# Swapping side chains on a minibinder for LSm3

The surface this binder covered on U6 snRNA-associated Sm-like protein LSm3 was a stretch of beta strands and neighboring loops, with a mix of hydrophobic, polar and charged side chains. The 94-residue minibinder laid two helices across it.

Target sequence: SKQADFHSNKQPSTNTVEEPLDLIRLSLDERIYVKMRNDRELRGRLHAYDQHLNMILGDVEETVTTVEIDEETYEELYKSTKRNIPMLFVRGDGVVLVAPPLRVG

Starting binder: SLSPSEPMEKFIEILKEQVKELVEEGKPEEGLDSYQAAYSIIEKLVEEYERRGNSPEIKEKIAAYKKALKEIKKLIKKQKGVVKAHRKRMGINN

Predicted starting complex, target first:
């Protein structure tokens, strides 16, 4: 989506992936962003992919966000862990969103 | 960026760890699918690199990818056995 509410948040450059396979073809050998279902985000160089969004990424920056419940207060605690992974296989069935790199601002 | 031969060896190691994790979660068929998908994707890489020419650097990448394909093919065979044993253990004789 490109249109937001009346908040002054105009989005002049909305990078919406309408055809994920076409976006992947255009991003070959470039860094891409991949949002996974399990609160896992990946930024890495796209080496290869298939029609099911199975991908091989290189030089990957992984961010995993977990939620823990404090047994005493029952509050939700959010923790983020970042890792660098030299090369990673990504299963396509866990992919929510693929986006190109944001090189200009 | 990564050099072509060493990344494929590391990739195989990490792929095996990912499949092992799926097996421990009771999802050995997803592990098999992962090996098969990785095999297919690397085949496409070989085809692409063969189109780019035959410089010594390209030949080395192709050789590394083909070696990885052989290793993944062995992993596929082993994982098929893991899937069969899992189904038997769970009482699923499909």
């Amino acid at each position: 989506s490109k249109q937001a509410d009346f908040h002054s948040n105009k989005q002049p450059s909305t990078n919406t992936v309408e055809e994920p396979l076409d976006l992947i073809r255009l991003s070959l050998d470039e860094r891409i962003y991949v949002k996974m279902r399990n609160d896992r985000e990946l930024r890495g160089r796209l080496h290869a992919y298939d029609q099911h969004l199975n991908m091989i990424l290189g030089d990957v920056e992984e961010t995993v966000t977990t939620v823990e419940i404090d047994e005493e207060t029952y509050e939700e605690l959010y923790k983020s862990t970042k890792r660098n992974i030299p090369m990673l296989f990504v299963r396509g069935d866990g992919v929510v969103l693929v986006a190109p790199p944001l090189r200009v601002g | 960026s990564l050099s072509p031969s060493e990344p494929m060896e590391k990739f195989i190691e990490i792929l095996k760890e990912q499949v092992k994790e799926l097996v421990e979660e009771g999802k050995p068929e997803e592990g098999l699918d992962s090996y098969q998908a990785a095999y297919s994707i690397i085949e496409k890489l070989v085809e692409e690199y063969e189109r780019r020419g035959n410089s010594p650097e390209i030949k080395e990448k192709i050789a590394a990818y083909k070696k990885a394909l052989k290793e993944i093919k062995k992993l596929i065979k082993k994982q098929k056995g893991v899937v069969k044993a899992h189904r038997k253990r769970m009482g699923i004789n499909n």

Every structure and binding verdict here was computed, not measured. Each candidate was made from the parent, meaning the best design up to that point, and compared with it. Swaps always refer to binder residues.

## I14N

I14, on the binder's first helix, only grazed target I85, M87 and L88. I'd call I14N a big winner for predicted binding, and it became the parent. The asparagine just brushed target R83 and L88, so the contacts did not explain the gain.

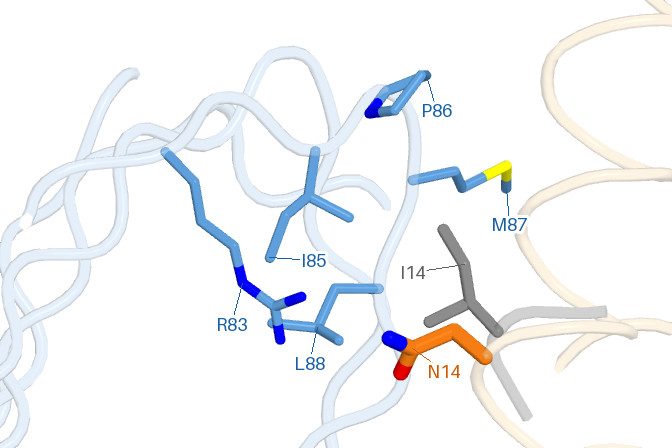
I14N near target R83, I85, M87 and L88, with the old side chain gray, the new one orange and target residues blue. Here and below, any dashes link polar atoms that lie close in one sampled model; the text follows the consensus of the predictions, so the two can differ.

## A38W

A38, on the binder's second helix, rested against target F89. Here's my read on A38W: probably a large loss in predicted affinity. No reliable bound arrangement emerged, suggesting that tryptophan could not fit where a methyl group had been.

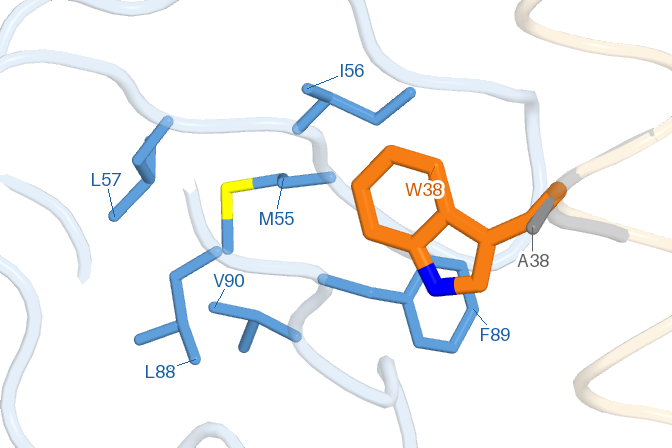
A38W laid onto the parent's pose, near target I56, L88 and F89.

## A38E

This candidate put glutamate in place of the same alanine beside target F89. It was predicted to bind far more weakly than the parent. The binder could not be placed with confidence, perhaps because a longer, charged side chain was costly to bury there.

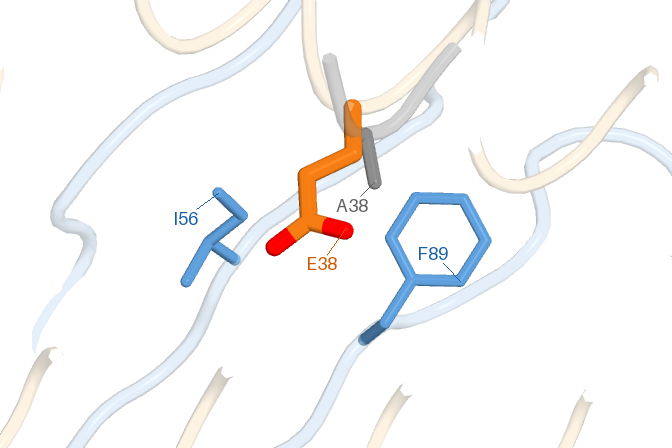
A38E beside target I56 and F89.

## Q18V+A37Y

Binder Q18 hydrogen-bonded to the backbone of target F89, while binder A37 lay against target N54 and F89. With Q18V+A37Y, the binder was expected to bind far less avidly, and its placement became uncertain. Valine's side chain cannot make that hydrogen bond and tyrosine needs much more room than alanine, so either could have been responsible.

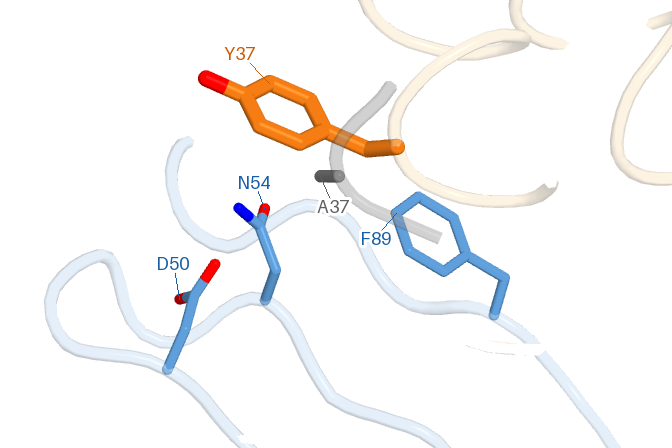
A37Y beside target D50, N54 and F89.

## E30D+R51Q

Binder E30 met target R91 through packing, a backbone hydrogen bond and a salt bridge, but sat near the target's similarly charged D93. Binder R51 touched target L21. The E30D+R51Q variant was about level with the parent in predicted binding and was not kept.

Aspartate preserved both the attractions and the likely repulsion, while Q51 had no lasting contact. Elsewhere, binder Y65 reached target M87 and binder K10 left target P86.

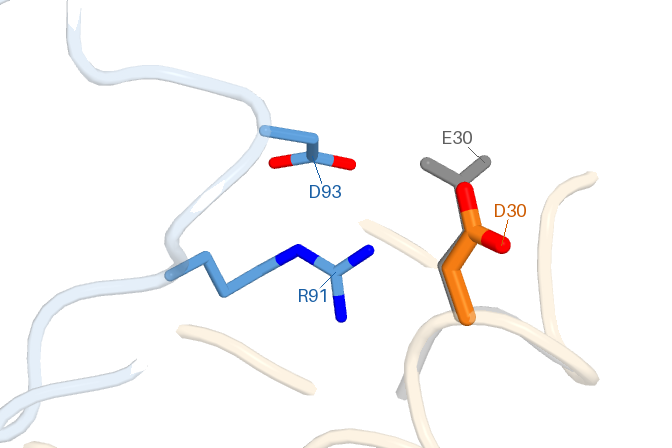
E30D beside target R91 and D93.

## A38Y

Tyrosine came next at binder A38, the alanine facing target F89. I'd call A38Y a heavy loser for predicted binding. Like tryptophan and glutamate, it gave no trustworthy complex. All three are larger than alanine, which pointed to lack of space as the shared problem.

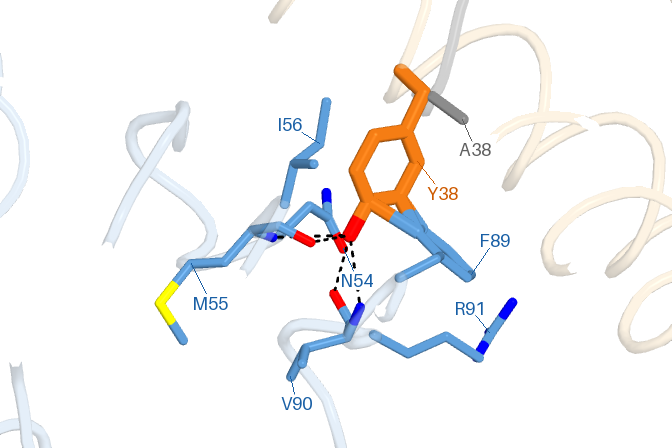
A38Y among target N54, I56, F89 and R91.

## P7I+E30N

Binder P7 skimmed target P86 and M87, and binder E30 still paired with target R91 close to D93. My read on P7I+E30N: probably a gain in predicted affinity. Both swaps joined the parent.

I7 settled against target P86 and M87. N30 gave up the salt bridge but kept the packing and backbone hydrogen bond with target R91, and put no negative charge near D93. Better packing, less repulsion or both may have helped. Binder L45, R52 and Y65 also gained contacts with target H47, D29 and M87, respectively, while binder K10 lost target P86.

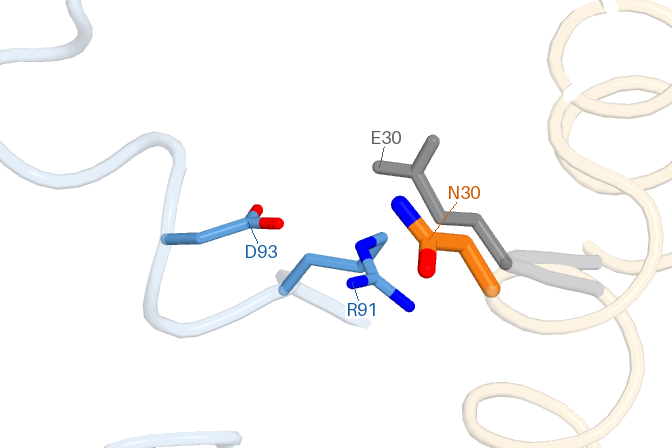
E30N beside target R91 and D93.

## I41W+Y65F

Binder I41 nestled among target A48, Y49, D50, N54 and I56, and Y65, on the third binder helix, touched target M87. I41W+Y65F was computed to bind far more weakly than the parent. There was no dependable structure to inspect. Crowding by tryptophan seemed plausible, though the loss of the tyrosine hydroxyl was not tested separately.

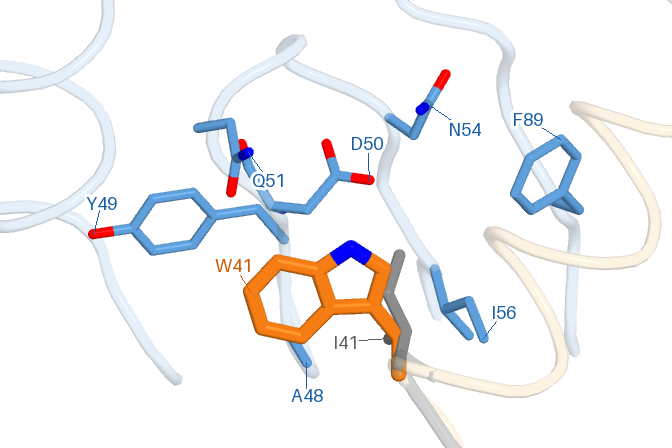
I41W laid onto the parent's pose, near target A48, Y49, D50, N54 and I56.

## L15R

Binder L15 leaned on the ring of target F89. The L15R variant was a far weaker predicted binder than the parent.

Arginine still touched that ring, but the binder shifted. Its I7, M8 and F11 lost target P86, M87 and L88, respectively, while new contacts formed with target H47, M55 and L28. A charge in this hydrophobic spot may have unseated the first helix.

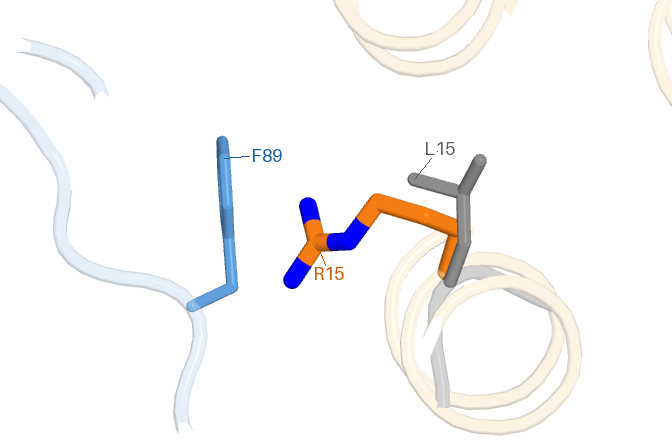
L15R beside target F89, with the parent laid onto the new pose.

## L15V+S34L

Binder L15 and S34 both touched target F89, and the serine also hydrogen-bonded to target R91. With L15V+S34L, the modelled binder held the target much less avidly.

Both new residues touched target F89, and L34 lay against R91 without the hydrogen bond. Binder N14 and I41 gained contacts, but the same first-helix contacts with target P86, M87 and L88 vanished as with L15R. The altered packing or the missing bond could have been the cause, and neither swap was isolated.

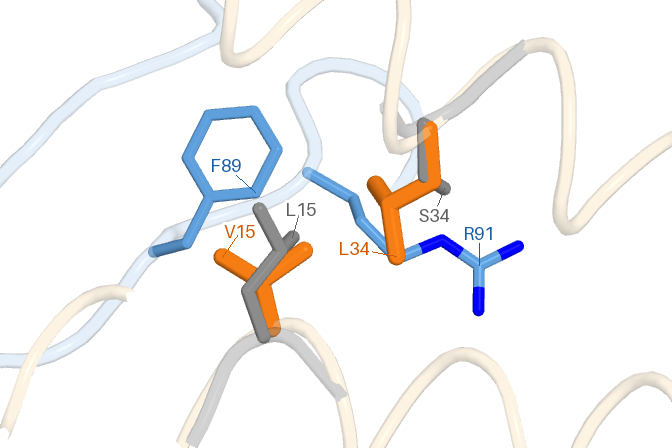
S34L and L15V near target F89 and R91, with the parent laid onto the new pose.

## L2F+A37E

L2, in a binder loop, brushed target P86, while binder A37 sat against target N54 and F89. I'd call L2F+A37E a loser by a wide margin in predicted binding.

F2 stayed peripheral. E37 kept alanine's partners but brought negative charge close to target D50, making repulsion a likely, if unproven, cause. Binder S34 also lost target F89, and binder I41 lost target A48 and Y49.

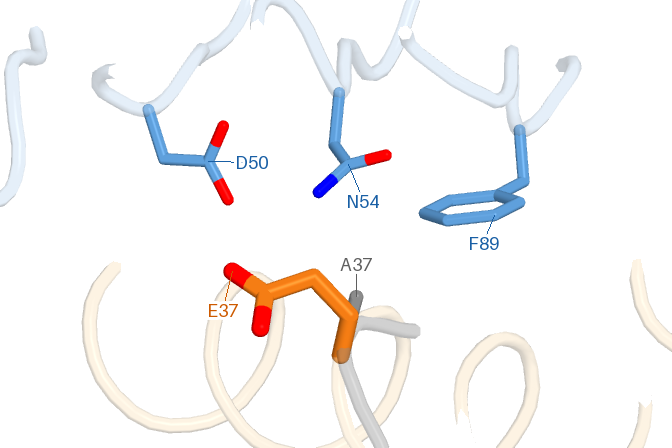
A37E beside target D50, N54 and F89.

## I41L+E48K

Binder I41 contacted target A48, Y49, D50, N54 and I56, whereas binder E48 had no consistent partner. Here's my read on I41L+E48K: probably higher affinity, as modelled. This candidate became the parent.

Leucine traded target D50 for M55 and F89. K48 formed a salt bridge with target D29 and a hydrogen bond to the backbone of target H47. Binder K44 gained a bond to the backbone of target Y49, while binder I42 and Y65 let go of target I56 and M87. Improved shape and charge matching could each have contributed.

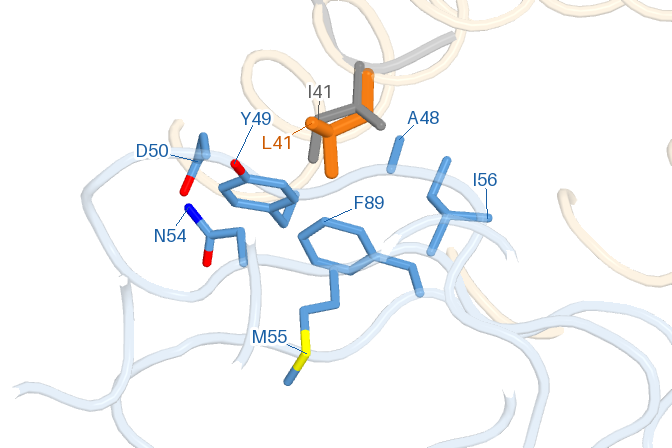
I41L among target A48, Y49, N54, M55, I56 and F89.

## K44I+N93P

Binder K44 hydrogen-bonded to the backbone of target Y49, and N93, in the binder's tail, had no stable contact. K44I+N93P was predicted to bind about as strongly as the parent, which stayed in place. I44 lost the bond and touched target S8, while P93 remained unengaged.

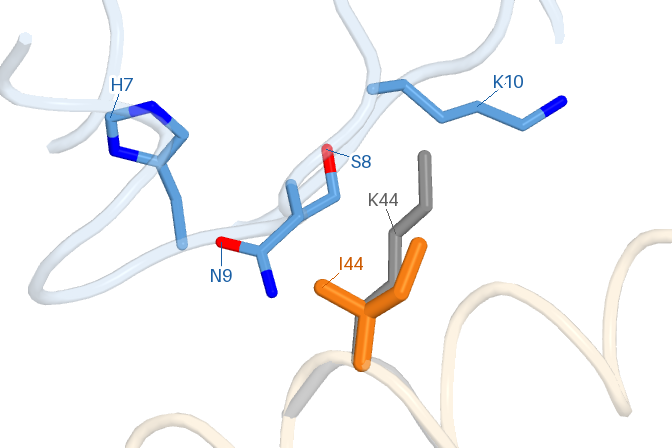
K44I near target H7, S8, N9 and K10, with the parent laid onto the new pose.

## K44I

This candidate changed only the lysine bonded to the backbone of target Y49. With K44I, the binder was expected to bind much as before, and the swap was not retained. Isoleucine grazed target A48 and Y49, and binder K48 lost its bond to target H47. Neither hydrogen bond appeared essential.

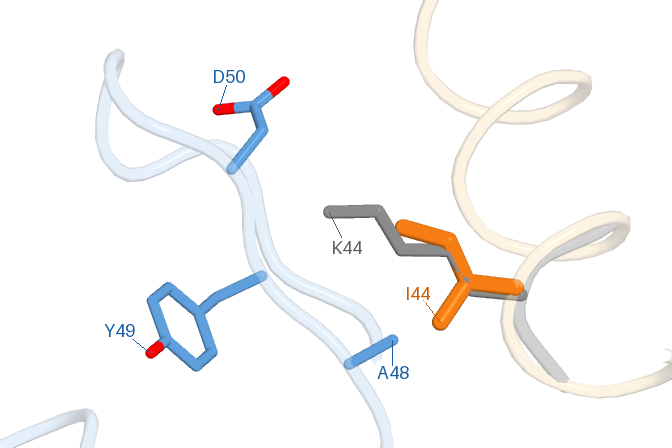
K44I beside target A48, Y49 and D50.

## M8Y

Binder M8 lay against target M87. The M8Y variant was essentially no different from the parent in computed binding and was set aside. Tyrosine made no persistent contact, suggesting that the methionine had contributed little.

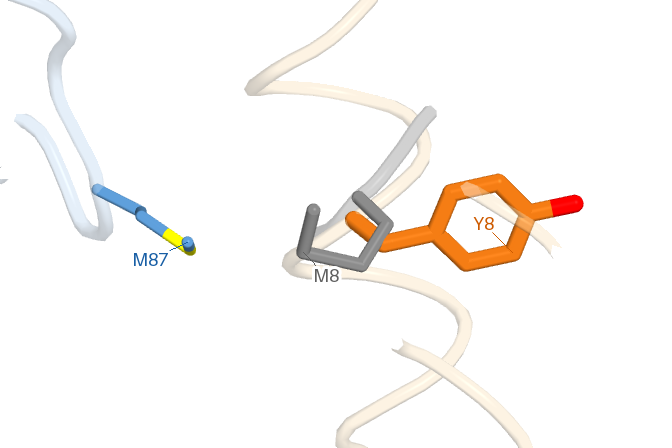
M8Y near target M87.

## E29D+K44I

Binder E29 had no regular target partner, and binder K44 bonded to the backbone of target Y49. I'd call E29D+K44I neutral for predicted binding, so the parent stood. The new aspartate found no partner either, and I44 only skimmed target A48 and Y49, again suggesting a dispensable lysine.

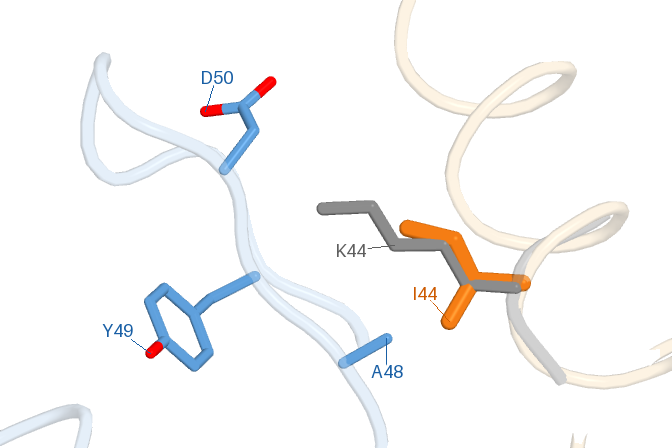
K44I near target A48, Y49 and D50.

## L15Y+L41H

Both binder leucines touched target F89, and L41 also covered target A48, Y49, N54, M55 and I56. My read on L15Y+L41H: probably a steep drop in predicted affinity. No convincing complex emerged. Tyrosine's bulk, histidine's polarity or both may have disrupted the hydrophobic center.

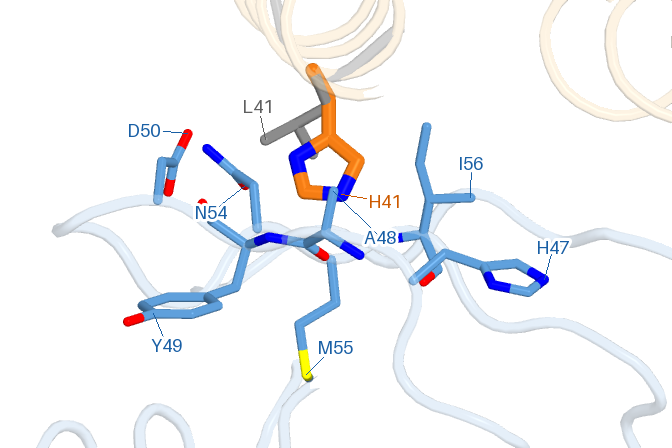
L41H laid onto the parent's pose, near target A48, Y49, N54, M55 and I56.

## I14N+P7I+E30N+I41L+E48K

The best design carried these five swaps. It had a confidently modelled interface and was predicted to bind far better than the start.

Final binder: SLSPSEIMEKFIENLKEQVKELVEEGKPENGLDSYQAAYSLIEKLVEKYERRGNSPEIKEKIAAYKKALKEIKKLIKKQKGVVKAHRKRMGINN

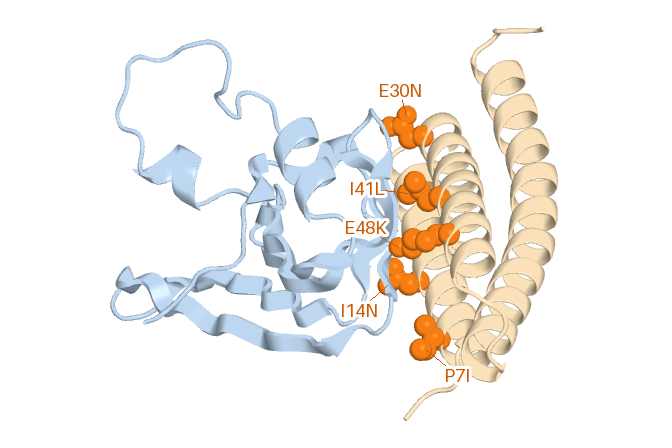
The whole final complex, with the target pale blue, the binder pale orange and side chains that differ from the start as orange spheres.

## What LSm3 wants from a binder

The predictions favored a close hydrophobic fit around target F89 and I56, supplied by binder F11, L15 and L41, with small alanines at 37 and 38. Binder I7 extended that cover to target P86 and M87. Asparagine was strongly preferred to isoleucine at binder position 14, for reasons the contacts left unclear.

Around this center, the favored design used polar partners: binder Q18 for the backbone of target F89, S34 and a neutral N30 for target R91, and positive K48 and R52 for target D29. Binder positions 8 and 44 tolerated the swaps tried.

The predictions argued most directly against enlarging binder A38 or putting arginine at 15. Paired swaps also cautioned, less specifically, against bulk or negative charge at 37, aromatic rings at 41, valine or tyrosine at 15, and giving up the hydrogen-bonding side chains at 18 and 34.